The target is bS18, a protein of the small ribosomal subunit, here from a bacterium of the PVC group. The site combines helices and loops rich in basic and hydrophobic side chains, and the binder is an antibody Fv, numbered sequentially along each chain. All structures and binding outcomes here are computed predictions, not measurements.

Target sequence: MSTKGKSSRGKARRRGLRIAEQLGEIDYRDVELLKKFTTESGKILPQRITGVTAKQQRQIKRAIRRARVMGLLP

Starting design: VH: QVQLVQSGAEVKKPGSSVKVSCKASGGSVRHSLISWVRQAPGQGLEWMGGIIFVLGVPNYAQKFQGRVTITADESTSTAYMELSSLRSEDTAVYYCARIDLNNPRGWGGNDVWGQGTLVTVSS VL: AIRMTQSPSSVSASVGDRVTITCRASQGIDDYLAWYQQKPGRAPKLLISTASNLQSGVPSRFSGGGSGRGFTLTISSLQLEDFATYYCQQAYNFLLTFGQGTKVEIK

## Trial 1: N102K/Y92D

Does heavy-chain N102K/light-chain Y92D hurt binding? Yes, predicted binding falls. Heavy-chain N102 hydrogen-bonds to the backbone of target E40, whereas lysine only rests against target T39. Light-chain Y92 packs against target R48 and bonds to it through its backbone, while aspartate hardly reaches it. Either loss could be responsible.

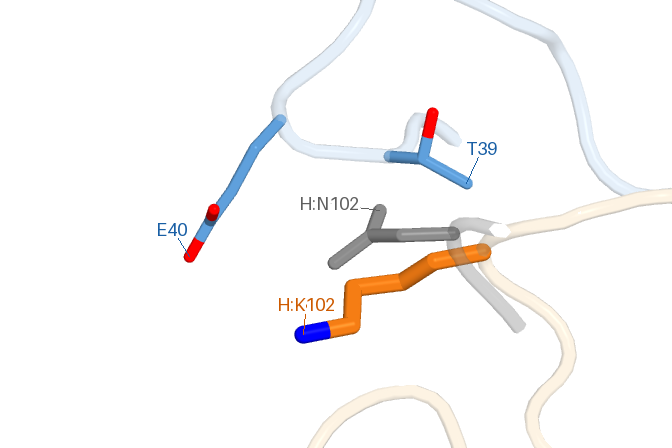
Heavy-chain N102K beside target T39 and E40, with the old side chain gray, the new one orange and target residues blue. The close-ups each come from a single predicted structure, whose polar contacts are dashed; only those that persist from model to model count as bonds in the text.

## Trial 2: N93E

Should light-chain N93E be avoided? Not necessarily; it is predicted to be neutral. Glutamate could pair with target R48 but, like asparagine, only grazes it. Neighboring light-chain F94 gains a backbone hydrogen bond to R48, without evident benefit.

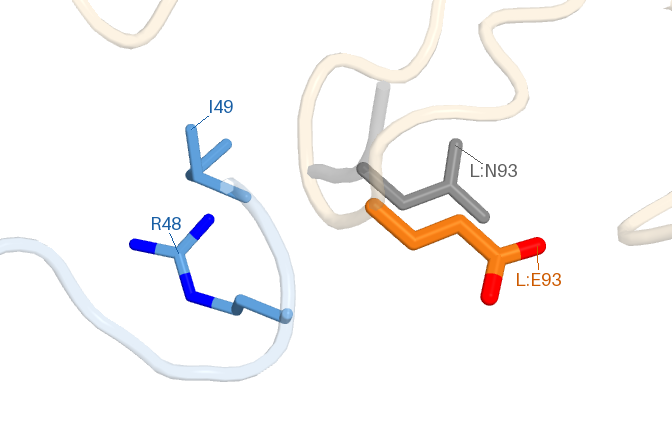
Light-chain N93E with target R48 and I49.

## Trial 3: G106A/Y92E

Is heavy-chain G106A/light-chain Y92E worth synthesizing for tighter binding? Probably not; modelled binding is unchanged. Neither glycine nor alanine steadily touches the target. Glutamate gives up the tyrosine's hold on target R48, but light-chain A91 gains a backbone hydrogen bond there, which may compensate.

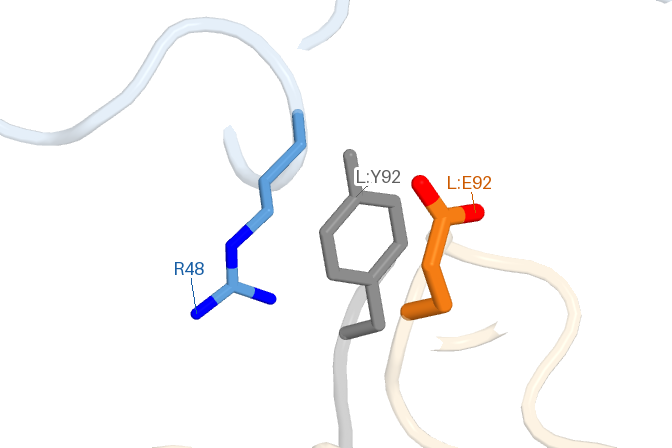
Light-chain Y92E with target R48.

## Trial 4: L101F/N102R

How would heavy-chain L101F/N102R change the interaction? It is predicted to weaken it. These CDR-H3 residues originally touch target L45 and E40, respectively. With both enlarged, the complex cannot be modelled reliably, so crowding is only a guess.

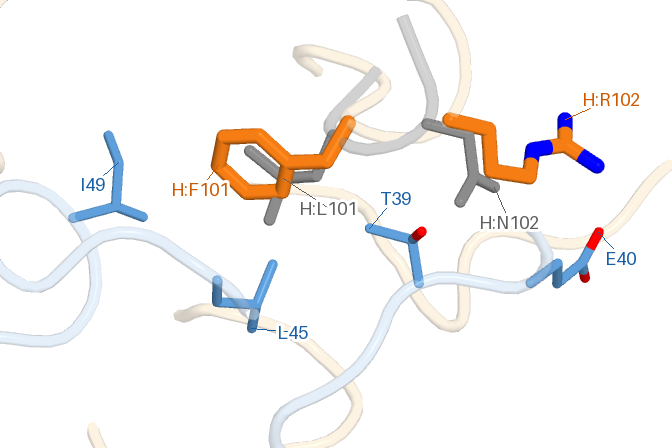
Heavy-chain L101F/N102R with target T39, E40, L45 and I49.

## Trial 5: L55N/L101T

Does heavy-chain L55N/L101T hurt binding? Yes, predicted binding drops sharply. L55, in CDR-H2, lies against target K36, F37 and T50, and L101 against target L45. No dependable structure emerges, but smaller, polar replacements plausibly sacrifice hydrophobic packing.

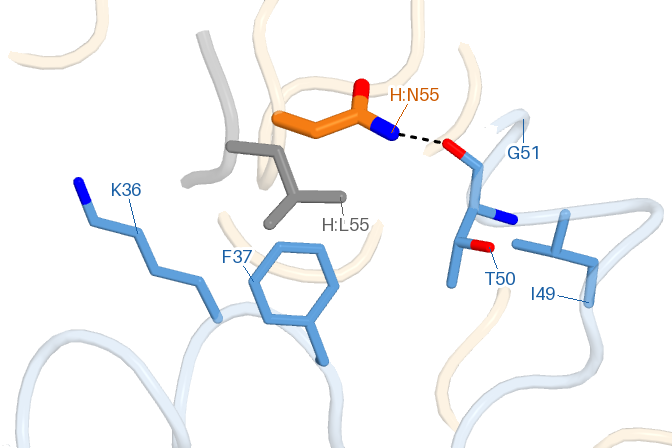
Heavy-chain L55N with target K36, F37 and T50.

## Trial 6: V54W/A91L

Should heavy-chain V54W/light-chain A91L be avoided? Yes, computed binding is far weaker. The valine sits against target K36, and the alanine skims target R48 and I49. Both swaps add bulk that may not fit, though the variant's placement is too uncertain to tell.

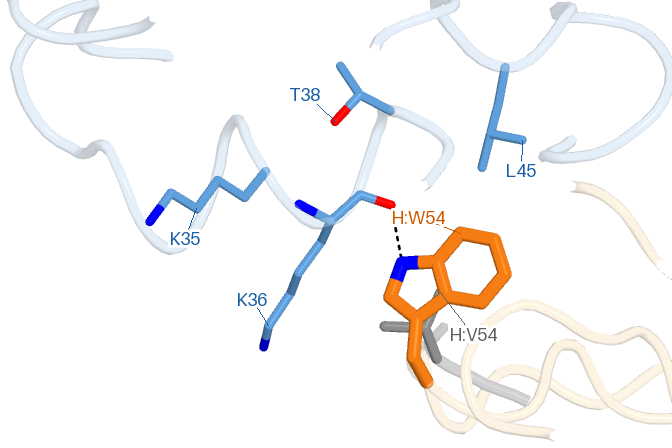
Heavy-chain V54W with target K35, K36, T38 and L45.

## Trial 7: L55W/N93R

Is heavy-chain L55W/light-chain N93R worth making? No, it is expected to bind much worse. Tryptophan may overfill the leucine's space by target K36 and F37, and arginine brings positive charge near target R48. Without a trustworthy structure, both explanations remain tentative.

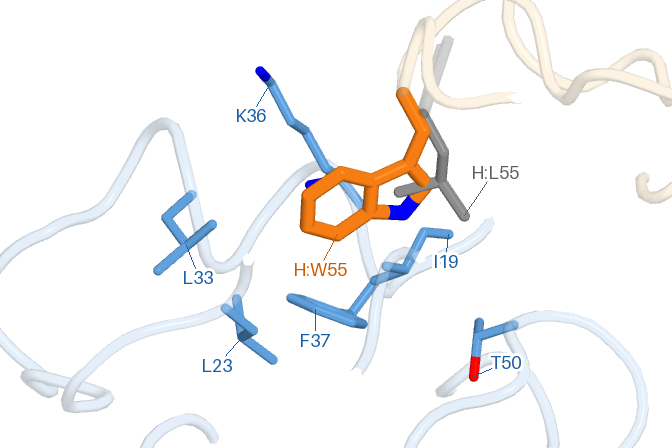
Heavy-chain L55W with target I19, K36, F37 and T50.

## Trial 8: V54T/Y92S

How would heavy-chain V54T/light-chain Y92S change the interaction? Predicted binding stays about level. Threonine loosens the contact with target K36, and serine largely lets go of target R48. Heavy-chain H31 and N102 gain contacts with target E40, perhaps offsetting those losses.

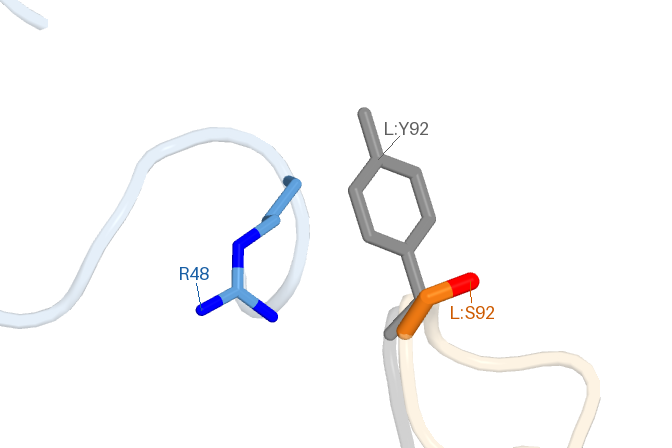
Light-chain Y92S with target R48.

## Trial 9: H31R

Does heavy-chain H31R hurt binding? No, it improves predicted binding and becomes the running best. In CDR-H1, histidine hydrogen-bonds to the backbone of target T38 and packs on T39. Arginine keeps both contacts, bonds to the backbone of target K35 and leans on E40. Its long reach and multiple hydrogen-bond donors probably suit these backbone carbonyls.

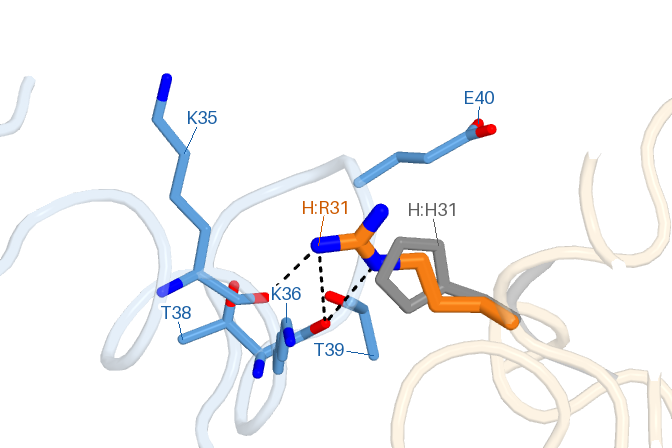
Heavy-chain H31R with target K35, T38, T39 and E40.

## Trial 10: R30D/V57Q

Should heavy-chain R30D/V57Q be avoided? Not necessarily; computed binding hardly moves. Position 30 loses only a glancing contact with target K36. Glutamine trades valine's packing on target R18, I19 and Q22 for faint contacts around R14 to L17 and T50. The contacts do not explain why this costs so little.

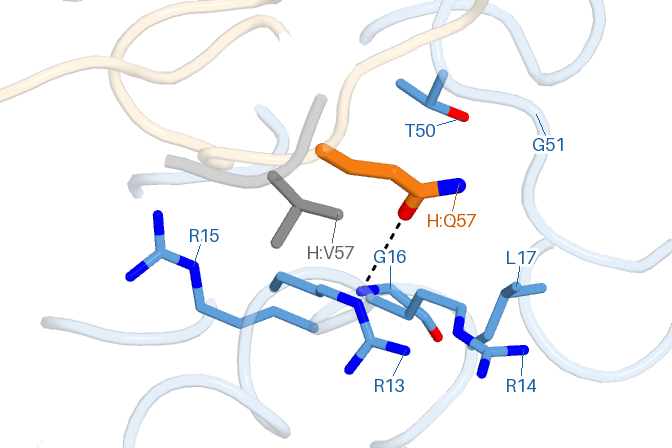
Heavy-chain V57Q with target R14, R15, G16, L17 and T50.

## Trial 11: L55A/Y92R

Is heavy-chain L55A/light-chain Y92R worth synthesizing? No, predicted binding is far worse. No reliable arrangement is found. Alanine probably leaves a gap by target K36, F37 and T50, while arginine, replacing the tyrosine against target R48, may repel it.

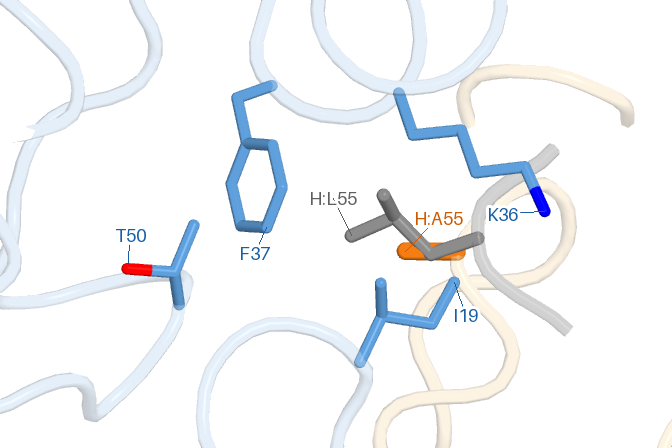
Heavy-chain L55A with target I19, K36, F37 and T50.

## Trial 12: L101I/Y92F

How would heavy-chain L101I/light-chain Y92F change the interaction? It would weaken modelled binding. In the running best the leucine touches target I49, whereas isoleucine touches L45. Phenylalanine preserves the tyrosine's packing and backbone bond with target R48. That hints at the branched isoleucine as the cause, though it is not tested alone.

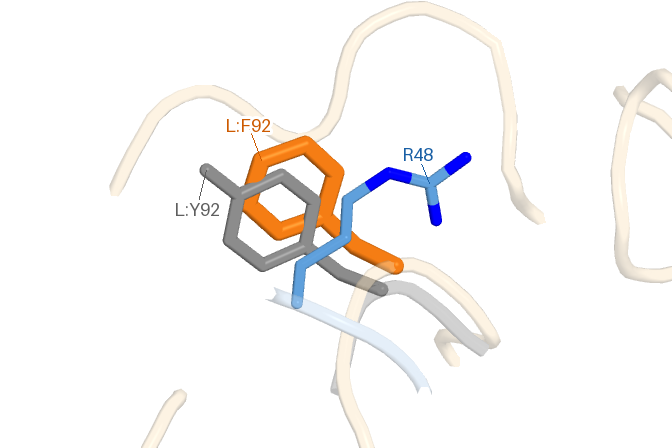
Light-chain Y92F with target R48.

## Trial 13: L55F/N59D

Does heavy-chain L55F/N59D hurt binding? No, it is predicted to help, and both swaps join the running best. Phenylalanine keeps leucine's contacts with target K36, F37 and T50 and extends to I19, although heavy-chain I52 leaves target I49. Aspartate only brushes target L17 and R18, but its charge may suit the arginine. Either swap could contribute.

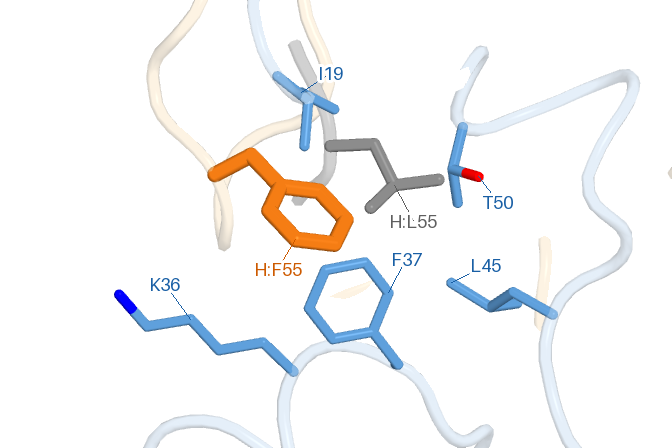
Heavy-chain L55F with target I19, K36, F37 and T50.

## Trial 14: F55H/D59N

Should heavy-chain F55H/D59N be avoided? Yes, predicted binding declines. Histidine touches the same residues as phenylalanine and even hydrogen-bonds to the backbone of target K36, while asparagine loses the faint contact with target L17 and R18. A polar ring may suit this hydrophobic patch less well, but the lost charge could also matter.

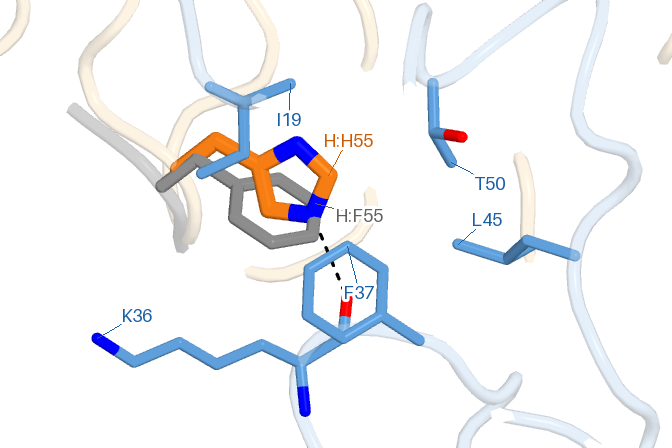
Heavy-chain F55H with target I19, K36, F37 and T50.

## Trial 15: I99R/N93G

Is heavy-chain I99R/light-chain N93G worth making? Likely so; computed binding improves, and this becomes the running best. Position 99 has no steady target contact before or after, and position 93 remains peripheral. Elsewhere, heavy-chain D59 gains packing on target L17 and a hydrogen bond to the R18 backbone, and heavy-chain V57 meets target Q22. Light-chain A91 loses its bond to target R48. The benefit seems indirect, perhaps from loops resettling, and cannot be assigned to either swap.

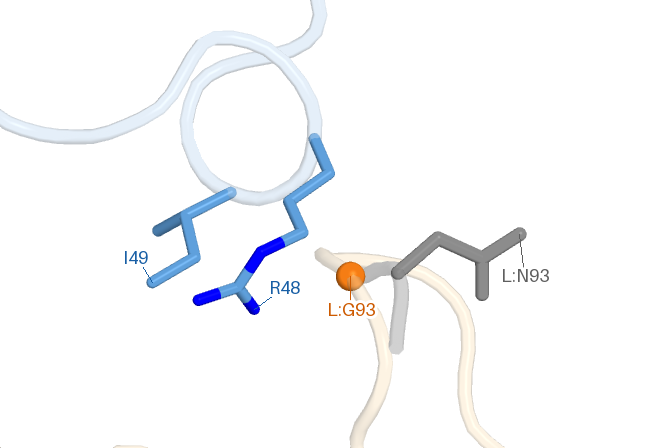
Light-chain N93G with target R48 and I49.

## Trial 16: W107D/Y32E

How would heavy-chain W107D/light-chain Y32E change the interaction? It is predicted to weaken it greatly. Tryptophan covers target K43, L45, P46 and I49, whereas aspartate merely grazes R48 and I49. Glutamate replaces the tyrosine's hydrogen bond to target R48 with a salt bridge, but heavy-chain R99 now lies near that like-charged arginine, and heavy-chain contacts with target L17 and R18 are lost. The new charge pair apparently cannot offset these costs.

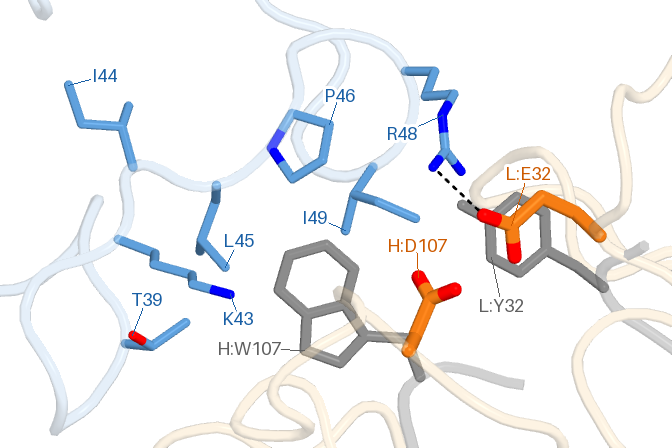
Heavy-chain W107D/light-chain Y32E with target K43, L45, P46, R48 and I49.

## Trial 17: N102Y

Does heavy-chain N102Y hurt binding? Yes, modelled binding falls steeply. Tyrosine still bonds to target E40, backbone to backbone, and adds packing on T39. However, heavy-chain R31, F55 and D59 lose touch with target T39, T50 and L17, respectively. The ring seems to shift the wider interface, and the earlier lysine and arginine variants also fit a preference for compact asparagine.

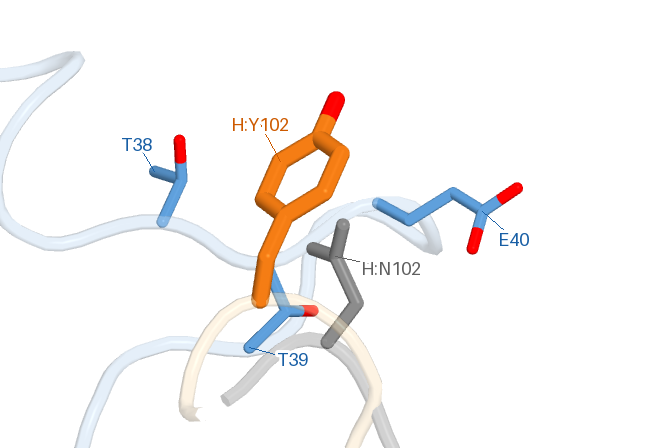
Heavy-chain N102Y with target T38, T39 and E40.

## Trial 18: D59N/L96S

Should heavy-chain D59N/light-chain L96S be avoided? Not necessarily; predicted binding is similar, and the running best stays. Asparagine loses packing on target R18 but keeps the bond to its backbone and the contact with L17. Neither residue at light-chain 96 steadily meets the target. The charge at heavy-chain 59 therefore looks dispensable in this setting.

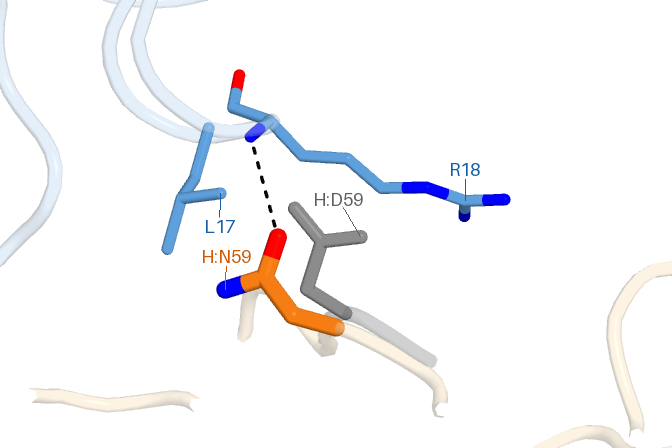
Heavy-chain D59N with target L17 and R18.

## What the target wants

The overall best comes from trial 15 and carries heavy-chain H31R/L55F/N59D/I99R and light-chain N93G. It is predicted to bind far better than the start, with a confidently modelled interface.

Final design: VH: QVQLVQSGAEVKKPGSSVKVSCKASGGSVRRSLISWVRQAPGQGLEWMGGIIFVFGVPDYAQKFQGRVTITADESTSTAYMELSSLRSEDTAVYYCARRDLNNPRGWGGNDVWGQGTLVTVSS VL: AIRMTQSPSSVSASVGDRVTITCRASQGIDDYLAWYQQKPGRAPKLLISTASNLQSGVPSRFSGGGSGRGFTLTISSLQLEDFATYYCQQAYGFLLTFGQGTKVEIK

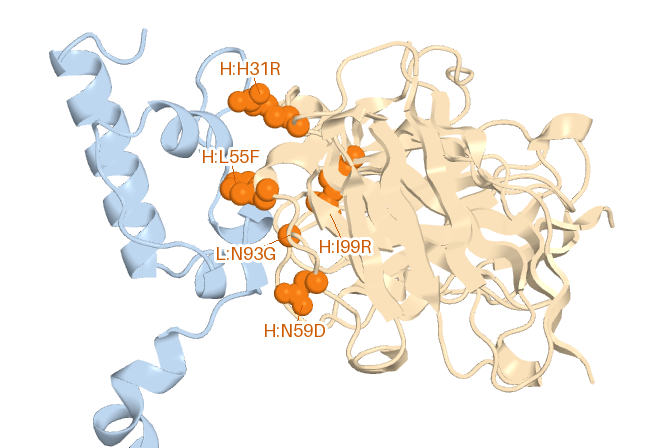
The final complex, with the target pale blue, the binder pale orange and side chains that differ from the start as orange spheres.

The predictions favor hydrophobic cover from the heavy chain: phenylalanine at 55 against target I19, K36, F37 and T50, leucine at 101 against target I49, and tryptophan at 107 across target K43, L45, P46 and I49. Most evidence for these choices comes from paired swaps.

They also favor hydrogen bonds to the target backbone, from heavy-chain arginine at 31 to K35 and T38, asparagine at 102 to E40, and aspartate or asparagine at 59 to R18. Light-chain Y32, Y92 and F94 hold target R48, although position 92 tolerates glutamate or serine in the pairs tried.

The clearest thing to avoid is a bulky replacement for heavy-chain N102. The predictions also disfavor variants with small, polar or oversized residues at heavy-chain 55, an acid in place of heavy-chain W107, or arginine at light-chain 92 or 93. Although the target is basic, adding negative charge is no dependable route to better predicted binding.